# Fitting a Minibinder to the Helical Face of RecX

A tyrosine stood in the middle of our site, with methionine, valine and serines around it and charged side chains nearby. It belonged to the target, the regulatory protein RecX from Piscirickettsiaceae. Binding was never measured, so every structure and outcome here is a computed prediction.

The target sequence: MESEQDKRQELAQQLESRAVYLLSMREHGRKELTNKLIQKIAGVEDYPGLVDFVLDKCVENNWLSDERYIETYVRQAMEKGQGPYKIRQTLRQRTHRDDLIDAYLAMDDSDWADLAKDALLKKYGEPVHSLERKEQARRMRFLQSRGFSQSQIWKAFN

The starting minibinder, 93 residues long: MDDNLTPKEAMETYLERFENFLGKFAGGDPEYFKEAETLFEYVLEDAKEVAKEFGIDKEELLRKIEEALRKAVEVGDVPKDLEKKFLALFAEQ

Backbone model:
């Protein structure tokens, strides 16, 4: 007779194998990895705490780390010309560690404005001496879509 | 994987991640060797899903996965007996 303990242990093994695979492919945030495991493996909802049990082992083995994930994501997102609002919105979907998100995004508006200037250079090329009002507004909307704040955008043009 | 990747960018991103996966075997971690066949099955499953999601030619992606595996074996990152196991799974596709 198959017991609930046998079903739980089989499901735990499926979760572990899938988590090891996903983490071998790239770093993950804990919230992100939890959601992927629940989506891929049927019946997980019947065993509260089982995913956390498996992921705690991944943390103990240093396979899973929200801090490593956040550091890498922020660095790569900044290199791609994303602003802090968009970076924060994405990371809140992938990790619960708002404290670390805030810490890795802690820069002055002038530093963010420098990144916004870099994004403009990559998108539009070298700046001209003066822009028509319509073109400047278009470029400001581009930076807004990249997740820069109004203050950061203003500093990027002034 | 980023939602706004082109099919080519998505394929390149997946292959980079697959190379990271293969590199784990070079580290000698017993957990990867113990579960190697299951992990390779997940590779094939995810490759099909990525190809469908991003509009990648599935057969081209699978061929490039095989090429990356052969290169990893050639440079000593992956043992040849694991290559045989993966290629056997691959042939079932």
């Amino acid at each position: 007779m198959e017991s609930e303990q046998d079903k739980r242990q089989e499901l735990a093994q499926q979760l572990e194998s899938r988590a090891v695979y996903l983490l071998s492919m790239r770093e993950h945030g804990r919230k992100e990895l939890t959601n992927k495991l629940i989506q891929k493996i049927a019946g997980v909802e019947d065993y509260p705490g089982l995913v956390d049990f498996v992921l705690d082992k991944c943390v103990e083995n240093n396979w899973l780390s929200d801090e490593r994930y956040i550091e890498t994501y922020v660095r790569q997102a900044m290199e791609k010309g994303q602003g802090p609002y968009k970076i924060r919105q994405t990371l809140r979907q992938r990790t619960h560690r708002d404290d670390l998100i805030d810490a890795y995004l802690a820069m002055d508006d002038s530093d963010w404005a420098d990144l916004a200037k870099d994004a403009l250079l990559k998108k539009y090329g070298e700046p001209v001496h003066s822009l028509e009002r319509k073109e400047q507004a278009r470029r400001m909307r581009f930076l807004q879509s990249r997740g820069f704040s109004q203050s950061q955008i203003w500093k990027a043009f002034n | 994987m980023d939602d706004n990747l082109t099919p080519k960018e998505a394929m390149e991103t997946y292959l980079e991640r697959f190379e990271n996966f293969l590199g784990k075997f070079a580290g000698g971690d017993p957990e990867y060797f113990k579960e190697a066949e299951t992990l390779f099955e997940y590779v094939l499953e995810d490759a099909k899903e990525v190809a469908k999601e991003f509009g990648i030619d599935k057969e081209e992606l699978l061929r490039k996965i095989e090429e990356a595996l052969r290169k990893a074996v050639e440079v000593g990152d992956v043992p040849k007996d694991l290559e045989k196991k993966f290629l056997a799974l691959f042939a079932e596709q």

The binder's first helix lay against target Ser24, Met25 and Arg26. Its second ran past target Trp63, Glu16, Ser17 and the central Tyr21, out to Lys40. Each mutant was made from the best design up to that point, the working design, and compared with it.

## The margin of target Met25

We began on the first helix with F18V, and predicted affinity rose sharply. Binder Phe18 had only grazed target Met25, and valine did the same. Elsewhere, binder Phe21 left target Tyr21, and binder Glu45 lost its salt bridge to target Arg18. These contacts did not explain the gain, though a smaller side chain may have let the binder's helices settle together more comfortably. This mutant became the working design.

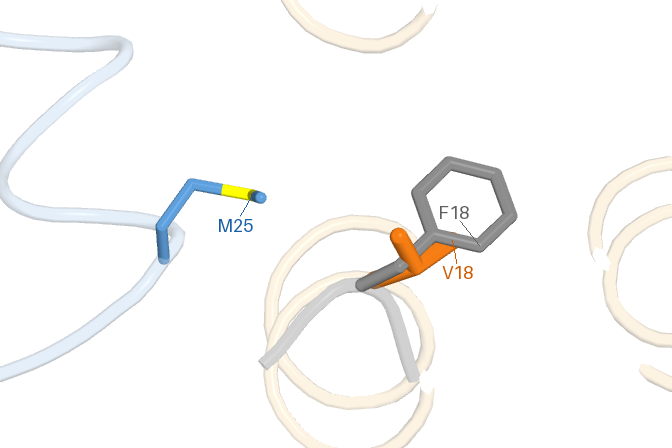
F18V beside target Met25, with the old side chain in gray, the new one in orange and the target in blue. The close-ups each come from a single predicted structure, whose polar contacts are dashed; some don't hold up in repeat predictions, and the text doesn't count them.

## Along the two contact helices

K24V/K34L/E35D was far inferior by the score. Binder Lys24 had rested on target Ser24, Glu35 had hydrogen-bonded to target Gln13 and Ser17, and Lys34 had lacked a regular partner. The mutant could not be placed reliably on RecX. Shortening two contacting side chains may have put their partners out of reach, but no single substitution could be blamed.

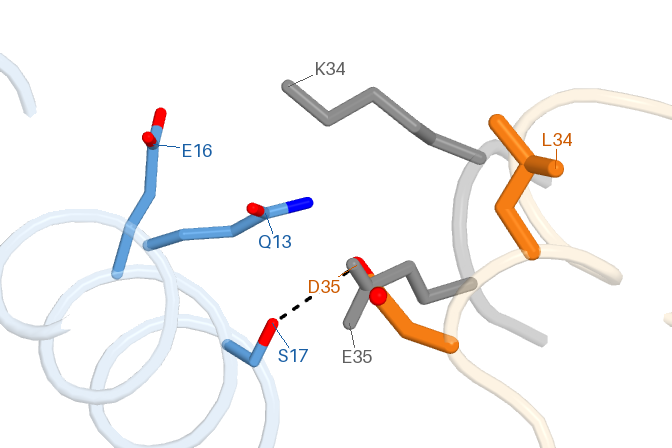
E35D and K34L with target Gln13, Glu16 and Ser17.

With D46Y, on the second helix, predicted affinity fell steeply. Binder Asp46 had formed a salt bridge with target Arg18 while touching and hydrogen-bonding to target Tyr21. Tyrosine removed the charge and added a large ring, and the binding geometry became uncertain. A compact carboxylate seemed well suited to this spot.

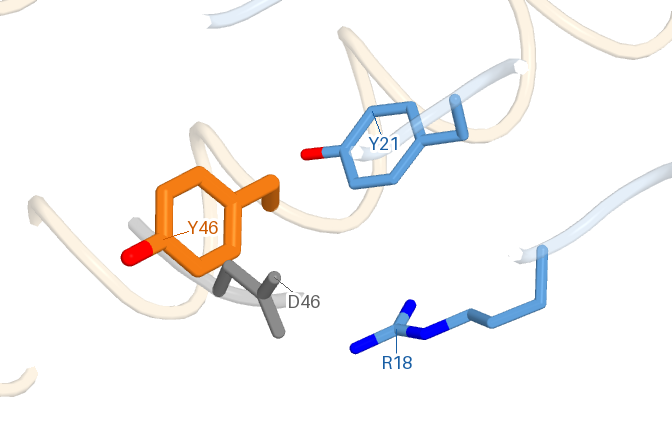
D46Y with target Arg18 and Tyr21.

Back on the first helix, R17Y made the modelled interaction much weaker. Binder Arg17 had leaned on target Met25, close to the like charge of target Arg26. Tyrosine removed that repulsion, yet no dependable complex emerged. Perhaps a flexible chain fitted against the methionine where a rigid ring could not.

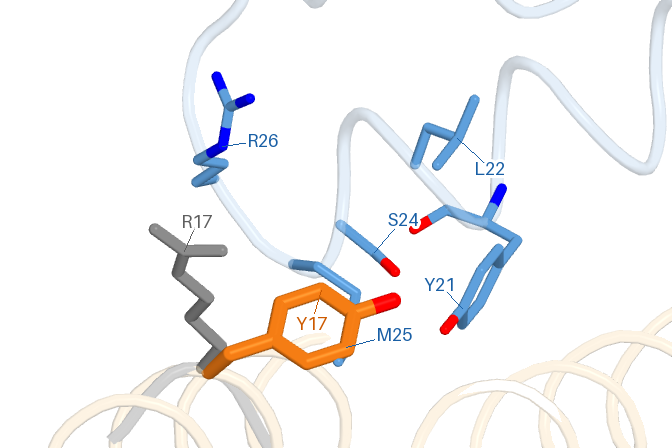
R17Y laid onto the earlier pose, near target Tyr21, Met25 and Arg26.

Predicted affinity was also much lower for Y32F/E45D/D46Q, all on the second helix. Binder Tyr32 had covered target Val20 and Ser24, while Glu45 and Asp46 had paired with target Lys40 and Arg18, respectively. The mutant had no trustworthy bound arrangement. Neutralizing position 46 was a plausible cause, although the lost hydroxyl and the shortened acid could also have mattered.

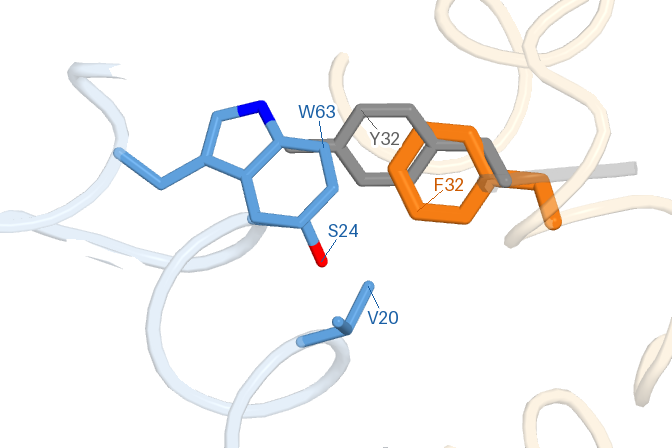
Y32F with target Val20, Ser24 and Trp63.

Y14W/L39M/D46W brought another large fall in predicted affinity. Binder Tyr14 had sat against target Met25, and binder Leu39 and Asp46 against target Tyr21. The new contacts were too uncertain to read. Crowding by the tryptophans or loss of the aspartate's polar bonds might have been responsible.

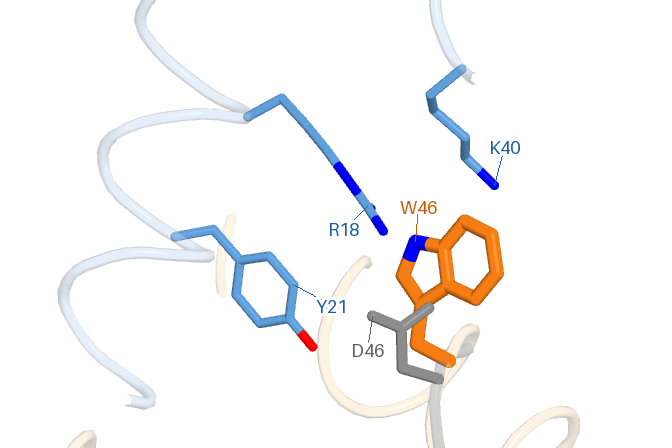
D46W laid onto the earlier pose, with target Arg18, Tyr21 and Lys40.

Next came F21Y/Y42Q/D46R, far inferior by the score. Binder Phe21 had touched target Met25 and shared a backbone hydrogen bond with target Ser24, while binder Tyr42 had spanned target Ser17, Arg18 and Tyr21. The substitutions added a hydroxyl to the first ring, removed the second, and put a positive charge where an acid had met target Arg18. Any of these might explain why the mutant found no convincing placement.

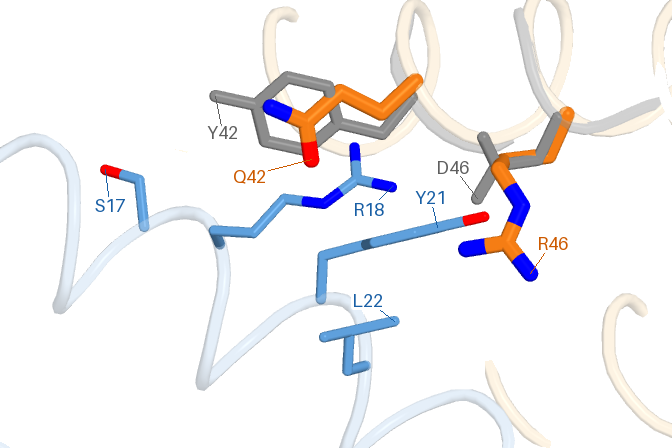
Y42Q and D46R laid onto the earlier pose, with target Ser17, Arg18, Tyr21 and Leu22.

## The edges at target Lys40 and Trp63

E45W lowered predicted affinity. In the working design, binder Glu45 had made a salt bridge from the second helix to target Lys40. Tryptophan instead lay along target Lys36, Gln39 and Lys40, and the binder sat differently on RecX. The new packing apparently did not make up for the lost charge pair and the shift.

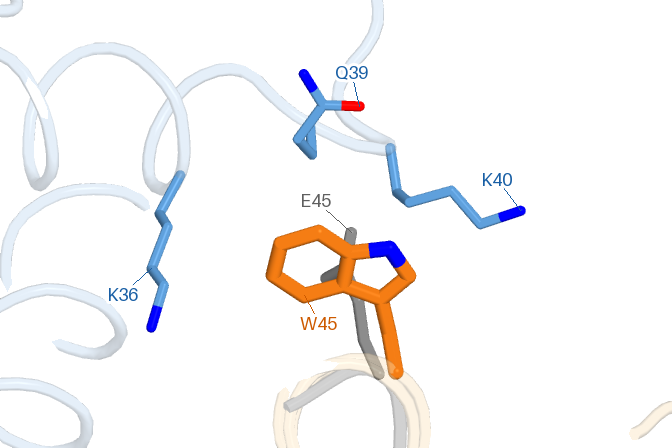
E45W with target Lys36, Gln39 and Lys40, the old binder laid onto the new pose.

At the other end of that helix, E31I raised predicted affinity. Binder Glu31 had touched target Trp63 while holding its negative charge near target Glu16. Isoleucine kept the tryptophan contact and reached target Val20, although binder Tyr32 slipped off target Ser24. The likely benefit was trading a repelled acid for a hydrocarbon that matched this nonpolar patch. E31I joined F18V in the working design.

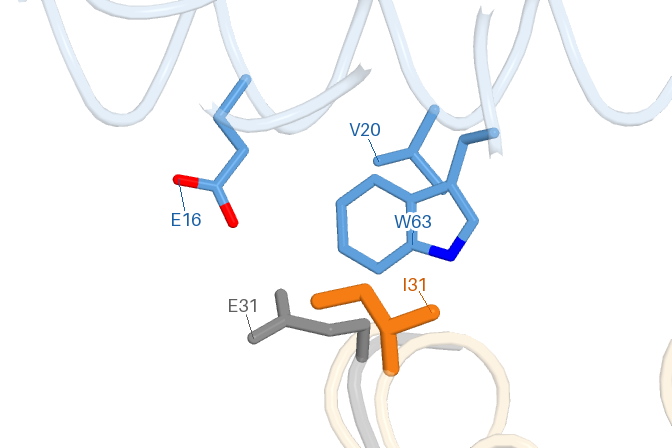
E31I with target Glu16, Val20 and Trp63.

## The central face and the outlying helix

Y42F left predicted affinity about level. Like the binder's tyrosine before it, phenylalanine lay across target Ser17, Arg18 and Tyr21, suggesting that the ring did the work and the hydroxyl added little. The working design stayed as it was.

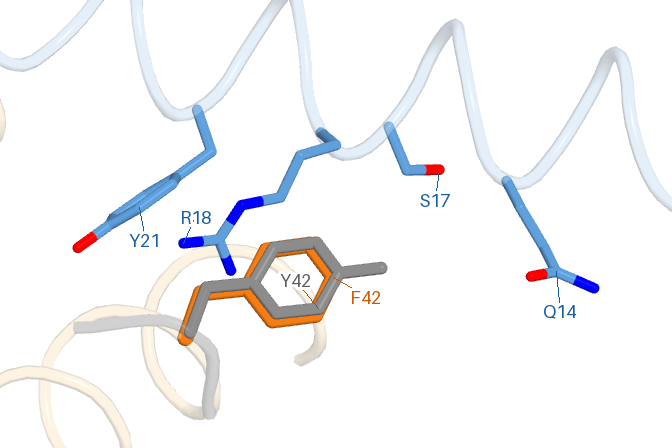
Y42F with target Gln14, Ser17, Arg18 and Tyr21.

R70K, on the binder's third helix, was comparable by the score and was not kept. Neither arginine nor lysine made lasting contact with RecX. The salt bridge from binder Glu49 to target Lys40 disappeared at no evident cost.

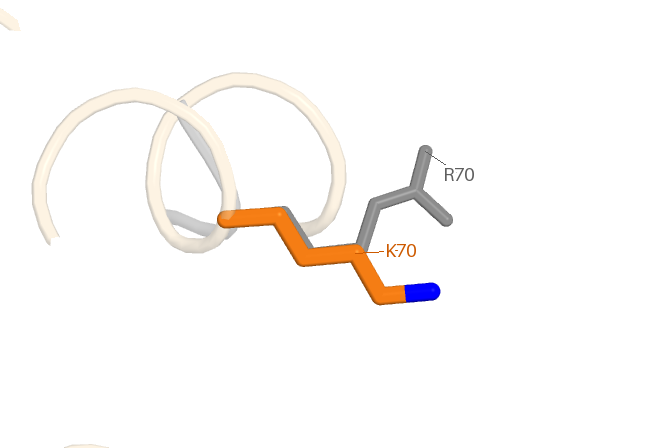
R70K, with no target residue close enough to be drawn.

## Around target Ser24, Met25 and Arg26

With R17E/F21M/D29N, the modelled interaction hardly changed. Binder Glu17 turned the repulsion with target Arg26 into a salt bridge, and Met21 preserved the backbone bond to target Ser24 and the packing on Ser24 and Met25. Binder Asn20 and Tyr32 also picked up contacts with that serine. In the binder's loop, however, Asp29 had pressed against and hydrogen-bonded to target Trp63, which asparagine merely brushed. Gains and losses may have cancelled, and the mutant was set aside.

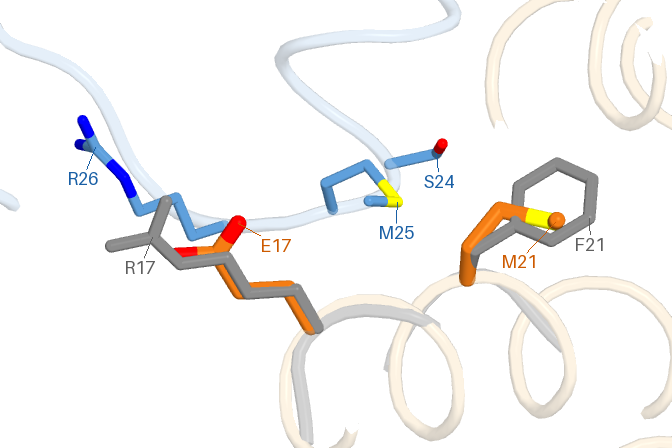
R17E and F21M with target Ser24, Met25 and Arg26.

V18W sent predicted affinity far lower. Tryptophan, like valine, scarcely reached target Met25. Binder Tyr14 lost a hydrogen bond to target Tyr21, while binder Tyr32 and Glu45 regained target Ser24 and Arg18, respectively. Since both phenylalanine and tryptophan fared much worse than valine, bulk here probably acted indirectly, by displacing neighbors within the binder.

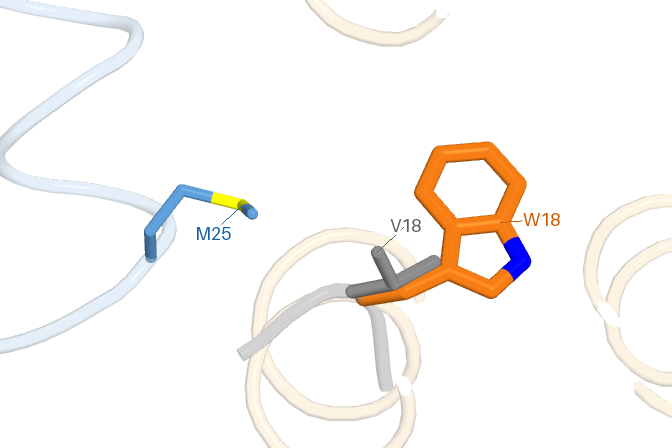
V18W beside target Met25.

## Around target Glu16, Ser17 and Tyr21

The modelled interaction got stronger with E35Y/Y42F/V43L, on the second helix. Binder Glu35 had hydrogen-bonded to target Ser17, whereas Tyr35 bonded to target Glu16 and lay against both. Binder Phe42 kept the ring's contacts, and Leu43, like valine, met target Tyr21. Binder Lys34 gained a salt bridge to target Glu16, and binder Leu39 reached target Ser17.

There were losses too: binder Tyr14's hydrogen bond to target Tyr21, Phe21's packing on target Ser24, and Asp46's salt bridge to target Arg18. Because Y42F alone had been neutral, the gain probably came from replacing an acid near target Glu16, enlarging position 43, or both. All three substitutions entered the working design.

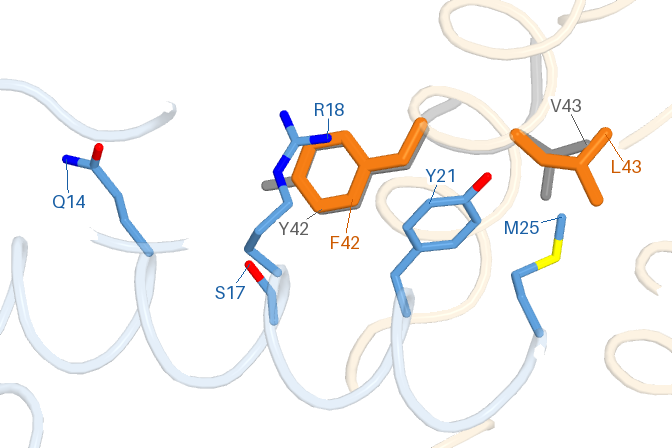
Y42F and V43L with target Ser17, Arg18, Tyr21 and Met25.

Farther along the helix, E49D made no appreciable difference to predicted affinity and was not adopted. Binder Glu49 had by then only skimmed target Lys40, so the shorter aspartate, which had no consistent partner, gave up little.

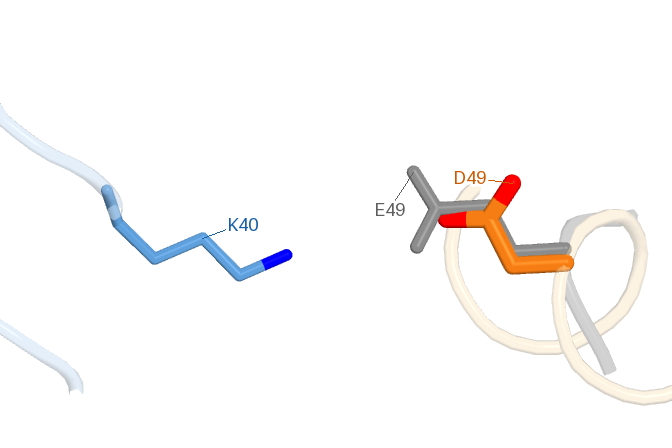
E49D near target Lys40.

The reversal F42Y was about equal by the score. The restored binder tyrosine hydrogen-bonded to target Ser17 and still covered Ser17, Arg18 and Tyr21. A surface hydrogen bond often just replaces one to water, which may explain the lack of gain. The working design kept Phe42.

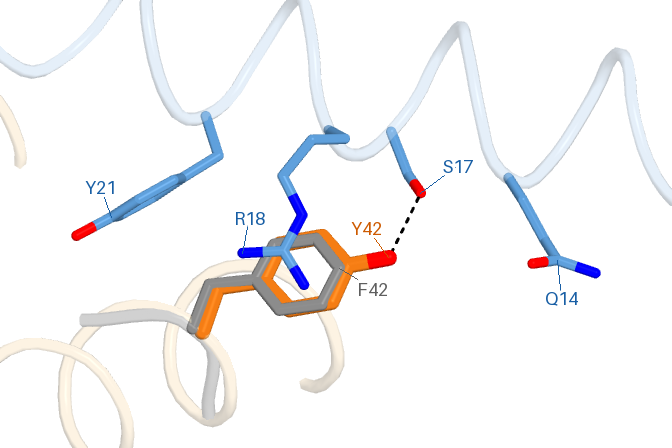
F42Y with target Gln14, Ser17, Arg18 and Tyr21.

Next door, L43F caused predicted affinity to fall sharply. Binder Leu43 had touched target Tyr21, and phenylalanine reached target Met25 as well. But hydrogen bonds from binder Asn20 and Phe21 to the target backbone at Met25 and Ser24 vanished, and binder Leu39 left target Ser17. The ring may have wedged the surfaces apart where valine and leucine had fitted.

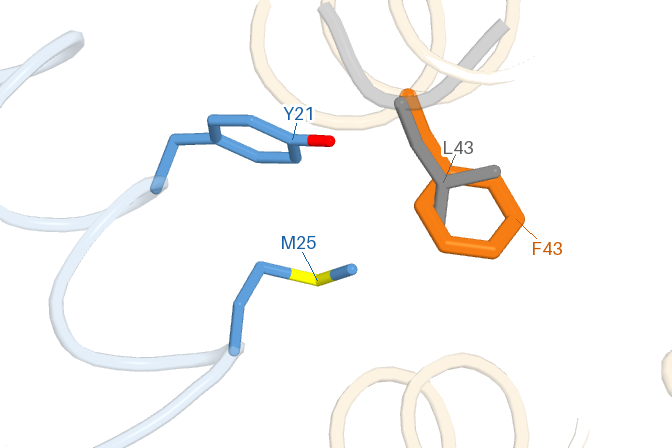
L43F with target Tyr21 and Met25.

For T13V/Y14F/A36G, predicted affinity held roughly steady. Binder Phe14 rested on target Met25 as tyrosine had. Binder positions 13 and 36, on the first and second helices, had no stable target contact before or after. Binder Leu39 lost touch with target Ser17, and the substitutions were not retained.

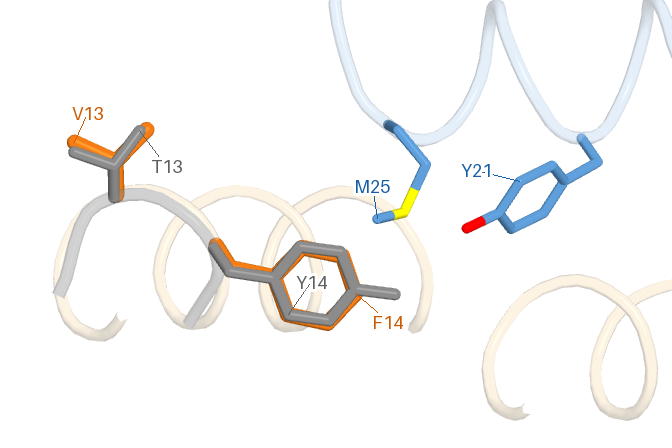
Y14F and T13V with target Tyr21 and Met25.

## The interface as a whole

The best design overall carried F18V/E31I/E35Y/Y42F/V43L. It was far superior to the start by the score, and its interface was predicted with confidence.

Its sequence: MDDNLTPKEAMETYLERVENFLGKFAGGDPIYFKYAETLFEFLLEDAKEVAKEFGIDKEELLRKIEEALRKAVEVGDVPKDLEKKFLALFAEQ

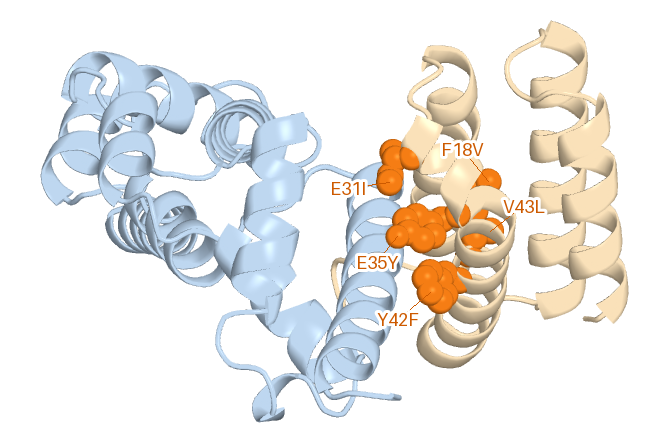
The whole final complex, with the target in pale blue, the binder in pale orange and side chains that differ from the start as orange spheres.

So what did RecX want from a binder? The predictions favored surrounding target Tyr21 with binder Phe21, Leu39, an aromatic ring at 42 and an aliphatic side chain at 43, with Asp46 supplying a hydrogen bond. Every mutant that replaced this aspartate fared far worse, although only D46Y tested it alone.

Toward target Val20 and Trp63, the predictions favored a hydrophobic residue at binder position 31, flanked by Asp29 and Tyr32. Near target Glu16, they preferred designs that had shed the acids at 31 and 35, with binder Lys34 and Tyr35 as its partners. At target Met25 and Ser24, the favored design offered a ring at 14, a flexible chain at 17, and hydrogen bonds to the target backbone from 20 and 21.

Hydroxyls at binder positions 14 and 42 appeared optional, and conservative changes at 49 and 70 mattered little. The predictions favored a small residue at 18, and they went against the aromatic side chains tried at 17, 18, 43, 45 and 46, even where a ring touched more of the target.